The target was a CASTOR ACT domain-containing protein.

Target sequence: MNPEDLLINAKAYLWKESFAIIKSDKIPNSAFCVIKDKDETTVIIDQNRLKDIPIKESEKNWKIITLDIIFPMDTIGILSKISGCLAEKGIPIMAISAYSRDHFLIRKNDTRRAVRALELIGITVS

Starting nanobody, numbered sequentially along its chain: DVQLVESGGGLVNPGGSLRLSCAASGRTISDYSMGWFRQAPGKEREFVVAIDNDGDTKDAVSLEGRFTISRDNAKNTVYLQINSLRPEDTAVYYCASPNRPYYDTSGEESDYDYWGQGTLVTVSS

Modelled complex:
């Protein structure tokens, strides 16, 4: 099944919270996502939960849209289709592929345009 | 049913101040962006100010900061404080909300789905 067929009738949801992307050596239990690479630790967390976290750098006002479809690990082209759709609208994203679901970070002021773009390709965003 | 009801309009002198209220029912406004618009006689409706669920605001630059939005979530009510009133502020003032929560502020009339009936503010000349 090609990715366009999987996305028709797909469901996504917009998280209530606004998120910060931070550089920090501490990993809080409430983090949405932690990426520890060779050079730094990146933490994505509800921006209202930054108290007592030592922050080296931060970027606030991100929103998360979660594609609420569990894809087999060998599914091809879902990320490419979504990122391409949003790129055509000039919407920068950060994409995170988790075990079961994909998540897309978008700037808060792009939220309306992102939701509309996803709906145009058949995704229902709640 | 979502309803927005504006109040607090009336006749005021130039240089005065006025606070408008927008009481919401059928919806808990704390999750939603809320906006104020106005329509002067013979003109198109124009954006005044908006607030989102994070408490961030956006205002029309041409209004020089004389208009302040605030929200009381416990009363499910949005307010518009108008200071230094001028005759050109004479208009019907409308409260508005989109049909989806968690959106940012917007100055675009088409981004709002629910509208009140409006309250008239008249500034004497």
């Amino acid at each position: 099944m090609n990715p366009e067929d999987l996305l028709i009738n797909a469901k996504a949801y917009l998280w209530k919270e606004s998120f910060a992307i931070i550089k920090s050596d501490k990993i809080p239990n409430s983090a949405f996502c932690v990426i520890k690479d060779k050079d730094e630790t990146t933490v994505i967390i509800d921006q209202n939960r930054l108290k007592d976290i030592p922050i080296k750098e931060s970027e606030k006002n991100w929103k998360i849209i979660t594609l609420d479809i569990i894809f087999p690990m060998d599914t091809i082209g879902i990320l490419s289709k979504i990122s391409g759709c949003l790129a055509e609208k000039g919407i920068p994203i950060m994409a995170i592929s988790a075990y079961s679901r994909d998540h897309f970070l978008i700037r808060k002021n792009d939220t309306r345009r992102a939701v509309r773009a996803l709906e145009l390709i058949g995704i229902t965003v709640s | 049913d979502v309803q927005l009801v504006e109040s607090g309009g009336g006749l005021v002198n130039p240089g005065g101040s006025l606070r408008l209220s927008c009481a919401a029912s059928g919806r808990t406004i704390s999750d939603y962006s809320m906006g104020w618009f106005r329509q002067a006689p013979g003109k198109e409706r124009e954006f005044v100010v908006a607030i989102d669920n994070d408490g961030d605001t956006k205002d029309a630059v041409s209004l020089e900061g004389r208009f302040t939005i605030s929200r009381d979530n416990a009363k499910n009510t949005v307010y518009l404080q108008i200071n230094s009133l001028r005759p050109e502020d004479t208009a019907v003032y409308y409260c508005a909300s989109p049909n989806r929560p968690y959106y940012d502020t917007s100055g675009e009339e088409s981004d709002y789905d629910y509208w009140g009936q409006g309250t008239l503010v008249t500034v004497s000349s």

Every structure and binding outcome here was predicted by computer, and none was measured.

The first variant combined N53G with R100W and scored far below the starting nanobody, which served as the template (the best design so far). In the binder's CDR3, Arg100 had rested against target Val115 and hydrogen-bonded to the backbone of target Val125, while Asn53 in CDR2 had only grazed target Lys16. The variant could not be placed reliably on the target. Tryptophan lacks arginine's flexible reach and charge, though glycine may also have loosened CDR2.

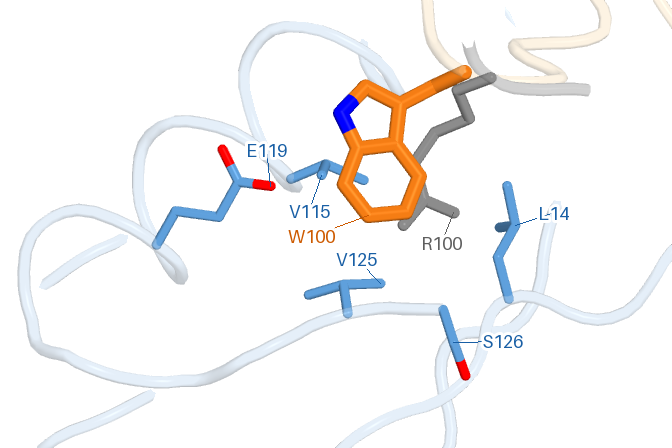
R100W near target Leu14, Val115, Glu119 and Val125, with the old side chain in gray, the new one in orange and target residues in blue. In every panel, a dashed line is a polar contact in that particular model; some don't hold up in repeat predictions, and the text doesn't count them.

D31Y with S106P was predicted to weaken binding greatly. Binder Asp31, in CDR1, had formed a salt bridge with target Lys16, and Ser106, in CDR3, had lightly brushed target Arg112. No dependable binding arrangement emerged. Tyrosine cannot supply the negative charge, and proline restricts the backbone, so either mutation could have been responsible.

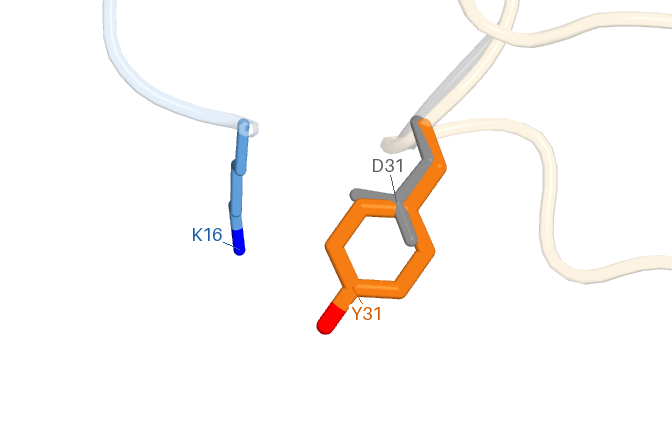
D31Y beside target Lys16, overlaid on the template's pose.

The variant carrying D56N and E108D scored above the template. In CDR2, Asp56 had been salt-bridged to target Lys108, whereas Asn56 hydrogen-bonded to target Asn61. Binder position 108 made no lasting contact with either side chain.

The neighbors rearranged as well. Target Lys108 gained hydrogen bonds to binder Asn53 and the backbone of binder Tyr102, and its salt bridge with binder Asp52 gave way to packing. Binder Asp31 lost its bridge to target Lys16, and Tyr102 left target Leu14. Thinning the cluster of CDR2 acids may have let Lys108 settle among better-placed partners. Both mutations were carried forward.

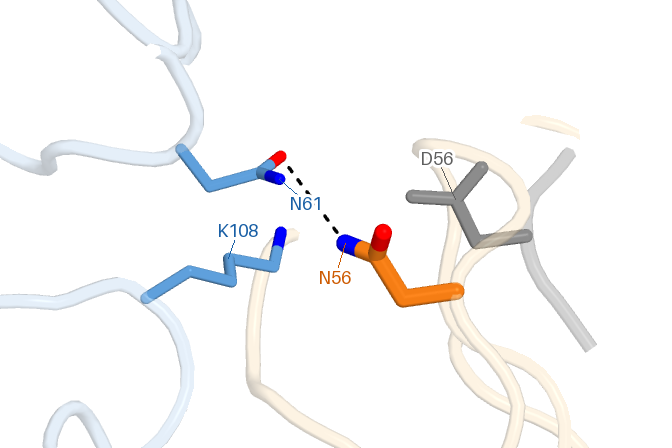
D56N with target Asn61 and Lys108.

Next came S33R and D52T, which together scored far below the new template. Binder Ser33, in CDR1, had hydrogen-bonded to target Arg112, and binder Asp52 had lain against target Lys108. The modelled complex was too uncertain to show new contacts, but adding a positive charge and removing a negative one probably suited these basic residues poorly.

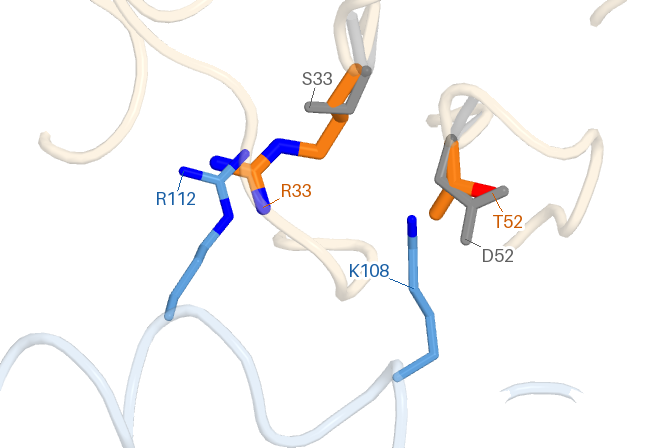
D52T and S33R near target Lys108 and Arg112, overlaid on the template's pose.

Pairing N56D with Y102F was predicted to weaken binding sharply. Binder Asp56 traded the hydrogen bond to target Asn61 for its former salt bridge with target Lys108, and the bridges of binder Asp31 and Asp52 returned. Phe102 in CDR3 packed against target Leu14 and Lys16, but Lys108 lost its hydrogen bonds to that residue's backbone and to binder Asn53. Binder Asp104 also left target Asn109. Extra salt bridges thus did not ensure a better prediction, although the reversion could not be separated from the loss of tyrosine's hydroxyl.

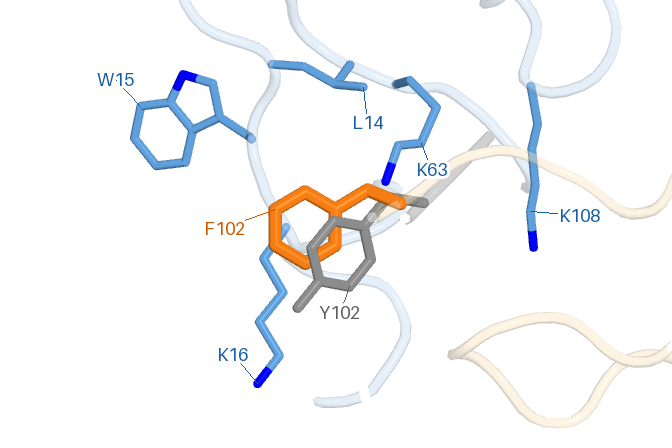
Y102F among target Leu14, Trp15, Lys16, Lys63 and Lys108.

With S33G and Y102F, the nanobody scored far below the template. Binder Ser33 had hydrogen-bonded to target Arg112, while binder Tyr102 had leaned on target Lys16 and held target Lys108 through its backbone. The variant had no trustworthy placement. A second loss involving phenylalanine hinted that the hydroxyl mattered, though Tyr102's contacts did not explain why.

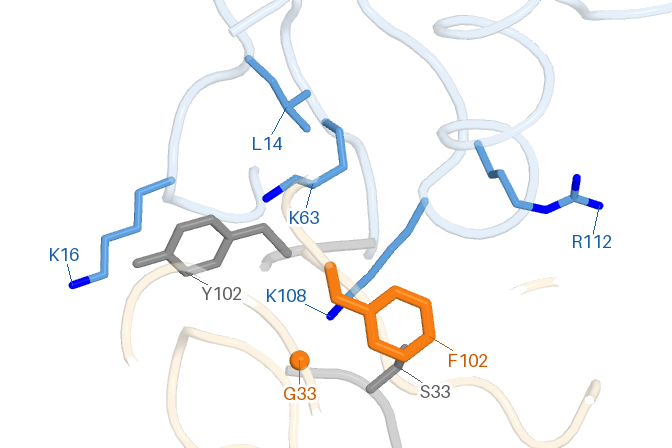
Y102F and S33G with target Lys16, Lys108 and Arg112.

P98I and Y102H, both in CDR3, were predicted to weaken binding severely. Binder Pro98 had made only glancing contact with target Arg112, and Tyr102 had engaged target Lys16 and Lys108. New contacts could not be assigned. Histidine's smaller, more polar ring may have covered Lys16 less well, or replacing proline may have altered the loop.

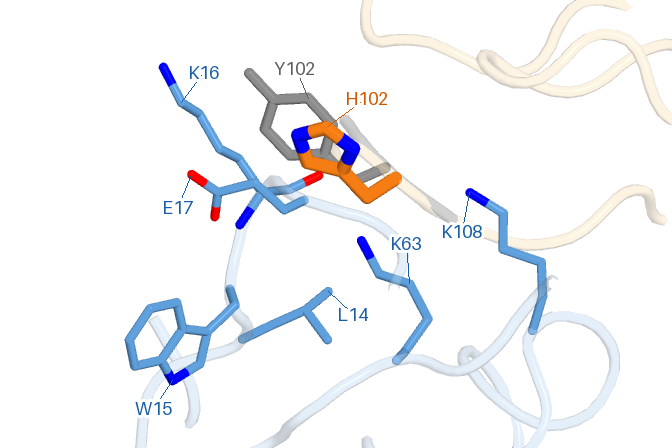
Y102H near target Leu14, Lys16 and Lys108, overlaid on the template's pose.

S33A together with P98D was predicted to strengthen binding. Binder Ala33 gave up serine's hydrogen bond and merely skimmed target Arg112, but binder Asp98 formed a salt bridge with that arginine, which proline had scarcely reached. A charged partner plausibly served Arg112 better than a hydroxyl had. The gain came even though binder Arg100 lost its hydrogen bond to target Val125, and this variant became the template.

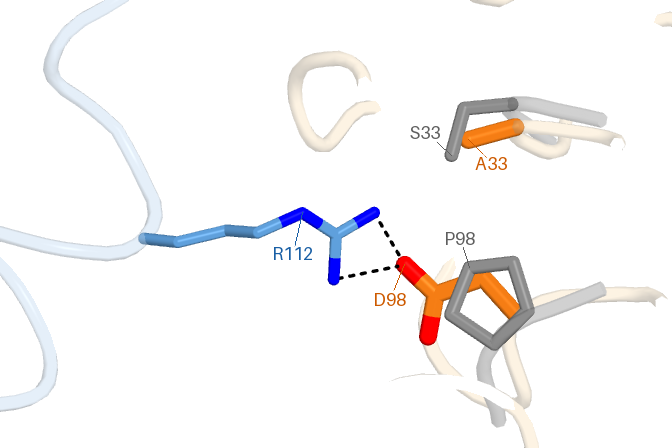
P98D and S33A around target Arg112.

The CDR3 mutations D104L and D111R scored far below that template. Binder Asp104 had nestled among target Lys108, Asn109, Thr111 and Arg112, holding the arginine by a salt bridge and hydrogen bonds involving both backbones. Binder Asp111 had also lain against Arg112. No reliable complex was obtained. Leucine could not reproduce the carboxylate's polar bonds, and the new arginine probably faced repulsion from this basic helix.

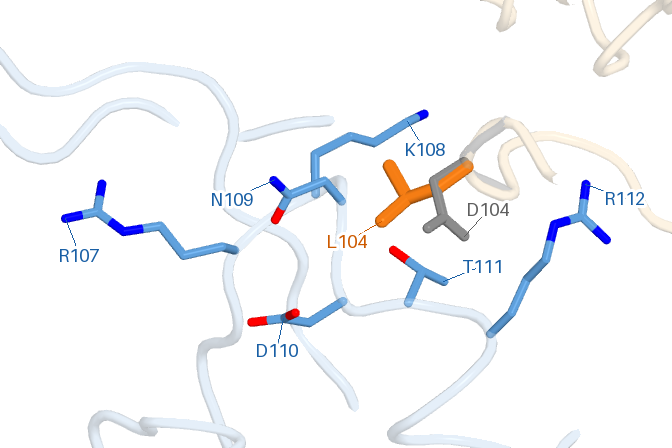
D104L beside target Lys108, Asn109, Thr111 and Arg112, overlaid on the template's pose.

For D98S with Y103I, the prediction was much weaker binding. Binder Asp98 had supplied a salt bridge to target Arg112, and Tyr103 in CDR3 had covered target Leu14, Thr111, Arg112 and Val115. The variant's position was uncertain. Serine removed the charge, and isoleucine, which branches close to the backbone, may have fitted the patch poorly.

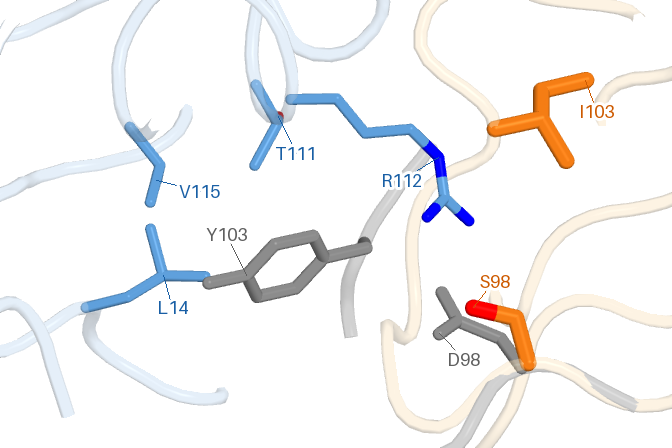
Y103I and D98S near target Leu14, Thr111, Arg112 and Val115, overlaid on the template's pose.

Y103M combined with G107S scored above the template. Binder Met103 gave up target Leu14 but kept the packing against target Thr111, Arg112 and Val115, and its backbone gained a hydrogen bond to target Lys108. Binder position 107 had no persistent contact before or after.

Elsewhere, binder Arg100 recovered its bond to the target Val125 backbone, and binder Asp111 gained a salt bridge to Arg112, while binder Asp104 stopped packing against that arginine. Flexible methionine may have let CDR3 seat better along the helix, although Ser107 could have shaped the loop too. Both mutations entered the template.

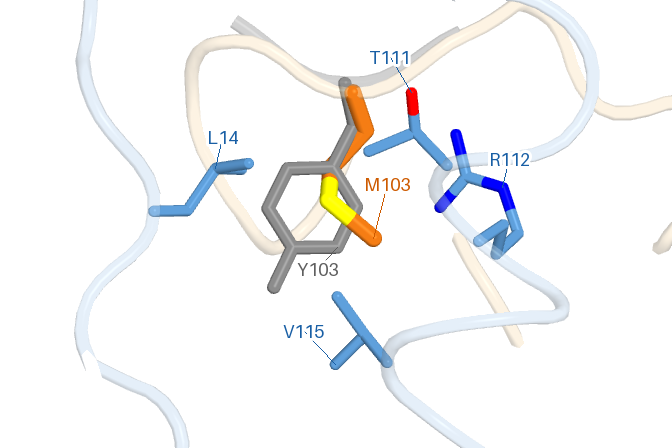
Y103M against target Leu14, Thr111, Arg112 and Val115.

A variant with D98S and D111S was predicted to weaken binding greatly. Both binder aspartates had formed salt bridges with target Arg112, and Asp111 had bridged to target Arg116 as well. With neutral serines there, the nanobody found no convincing position, consistent with these arginines favoring acidic partners.

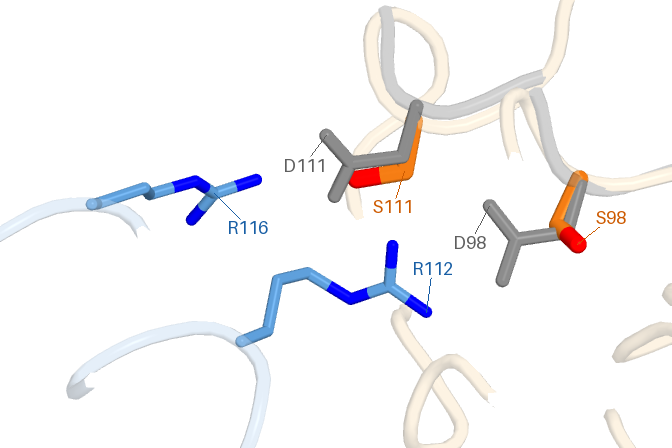
D111S and D98S with target Arg112 and Arg116, overlaid on the template's pose.

S106Y plus D111N scored far below the template. Binder Ser106 had sat against target Arg112, which binder Asp111 engaged along with target Arg116. The new contacts were unresolved. Asparagine kept aspartate's approximate shape without its charge, and tyrosine may have been too bulky for the space that serine occupied.

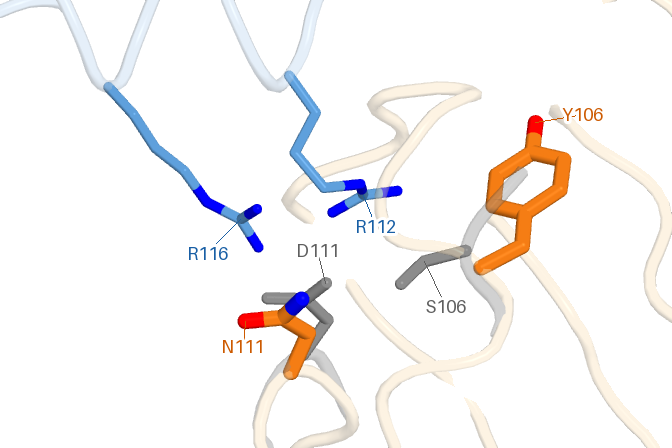
D111N and S106Y with target Arg112 and Arg116, overlaid on the template's pose.

The reversions N56D and M103Y were predicted to weaken binding. Binder Asn56 by then only grazed target Asn61 and Lys108, and Asp56 grazed Asn61 alone. Binder Tyr103 regained target Leu14, but target Lys108 lost its hydrogen bonds to the backbone at binder positions 102 and 103, with Tyr102 bonding to target Lys63 instead. The wider aromatic contact apparently did not repay the looser hold on Lys108.

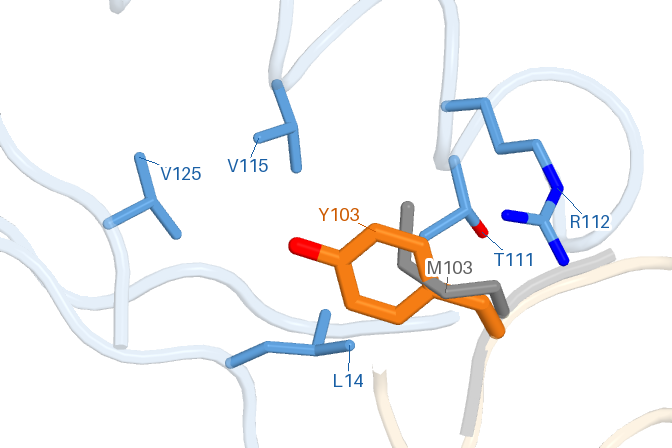
M103Y among target Leu14, Thr111, Arg112, Val115 and Val125.

Introducing N53F and D104Y gave a variant that scored far below the template. Binder Asn53 had hydrogen-bonded to target Lys108, and binder Asp104 had fitted against the start of the target helix while bridging to its Arg112. No credible arrangement remained. Large aromatic rings probably crowded these sites as well as disrupting their polar bonds.

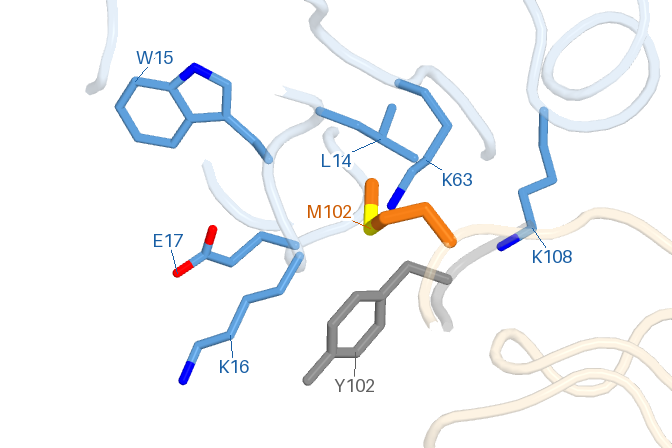
Y102M near target Leu14, Lys16 and Lys108, overlaid on the template's pose.

Y102M with S106R, tried on the same template just before N53F and D104Y, was predicted to weaken binding sharply. Binder Tyr102 had rested on target Lys16 and bonded through its backbone to target Lys108, while binder Ser106 had touched target Arg112. This variant also lacked a dependable placement. Methionine removed the flat ring, and the new arginine brought bulk and like charge beside Arg112, either of which could have hurt.

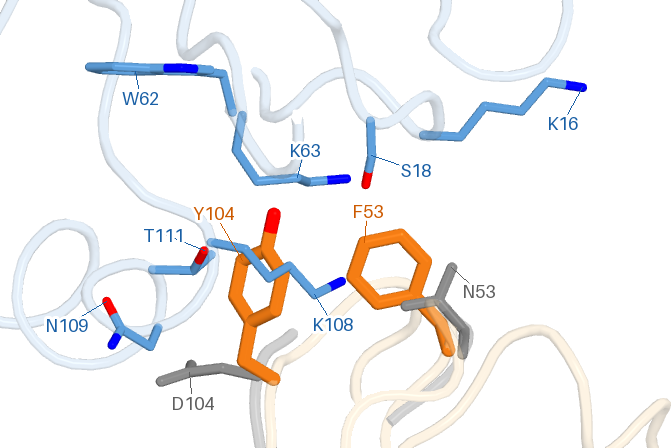
D104Y and N53F near target Lys16, Lys108, Asn109 and Thr111, overlaid on the template's pose.

The best design overall was the variant that introduced Y103M and G107S, which also carried S33A, D56N, P98D and E108D. It scored far above the starting nanobody, and its interface was predicted with confidence.

Final sequence: DVQLVESGGGLVNPGGSLRLSCAASGRTISDYAMGWFRQAPGKEREFVVAIDNDGNTKDAVSLEGRFTISRDNAKNTVYLQINSLRPEDTAVYYCASDNRPYMDTSSDESDYDYWGQGTLVTVSS

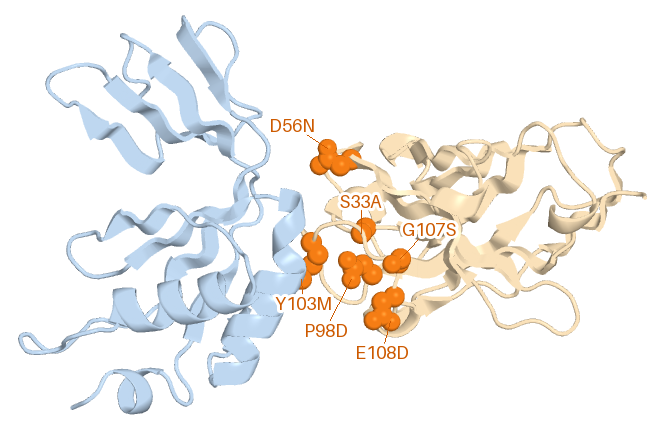
The final complex, with the target in pale blue, the binder in pale orange and side chains that differ from the start as orange spheres.

The predictions favored a binder organized around the target's basic helix. Aspartates at binder positions 98, 104 and 111 surrounded target Arg112, with Asp111 also reaching target Arg116. Target Lys108 was held by packing from binder Asp52, a salt bridge from binder Asp54, and hydrogen bonds from binder Asn53 and the CDR3 backbone. Binder Asp54 also bonded to target Ser18, and binder Arg100 reached target Glu119 and the Val125 backbone. The preferred binder had tyrosine at 102, flexible methionine at 103, neutral asparagine at 56 and small residues at 33 and 106.

The predictions disfavored removing the acids around target Arg112, adding positive charge near it, replacing binder Tyr102, or putting bulky rings at small polar sites. Because mutations came in pairs, each single-position preference remained an inference.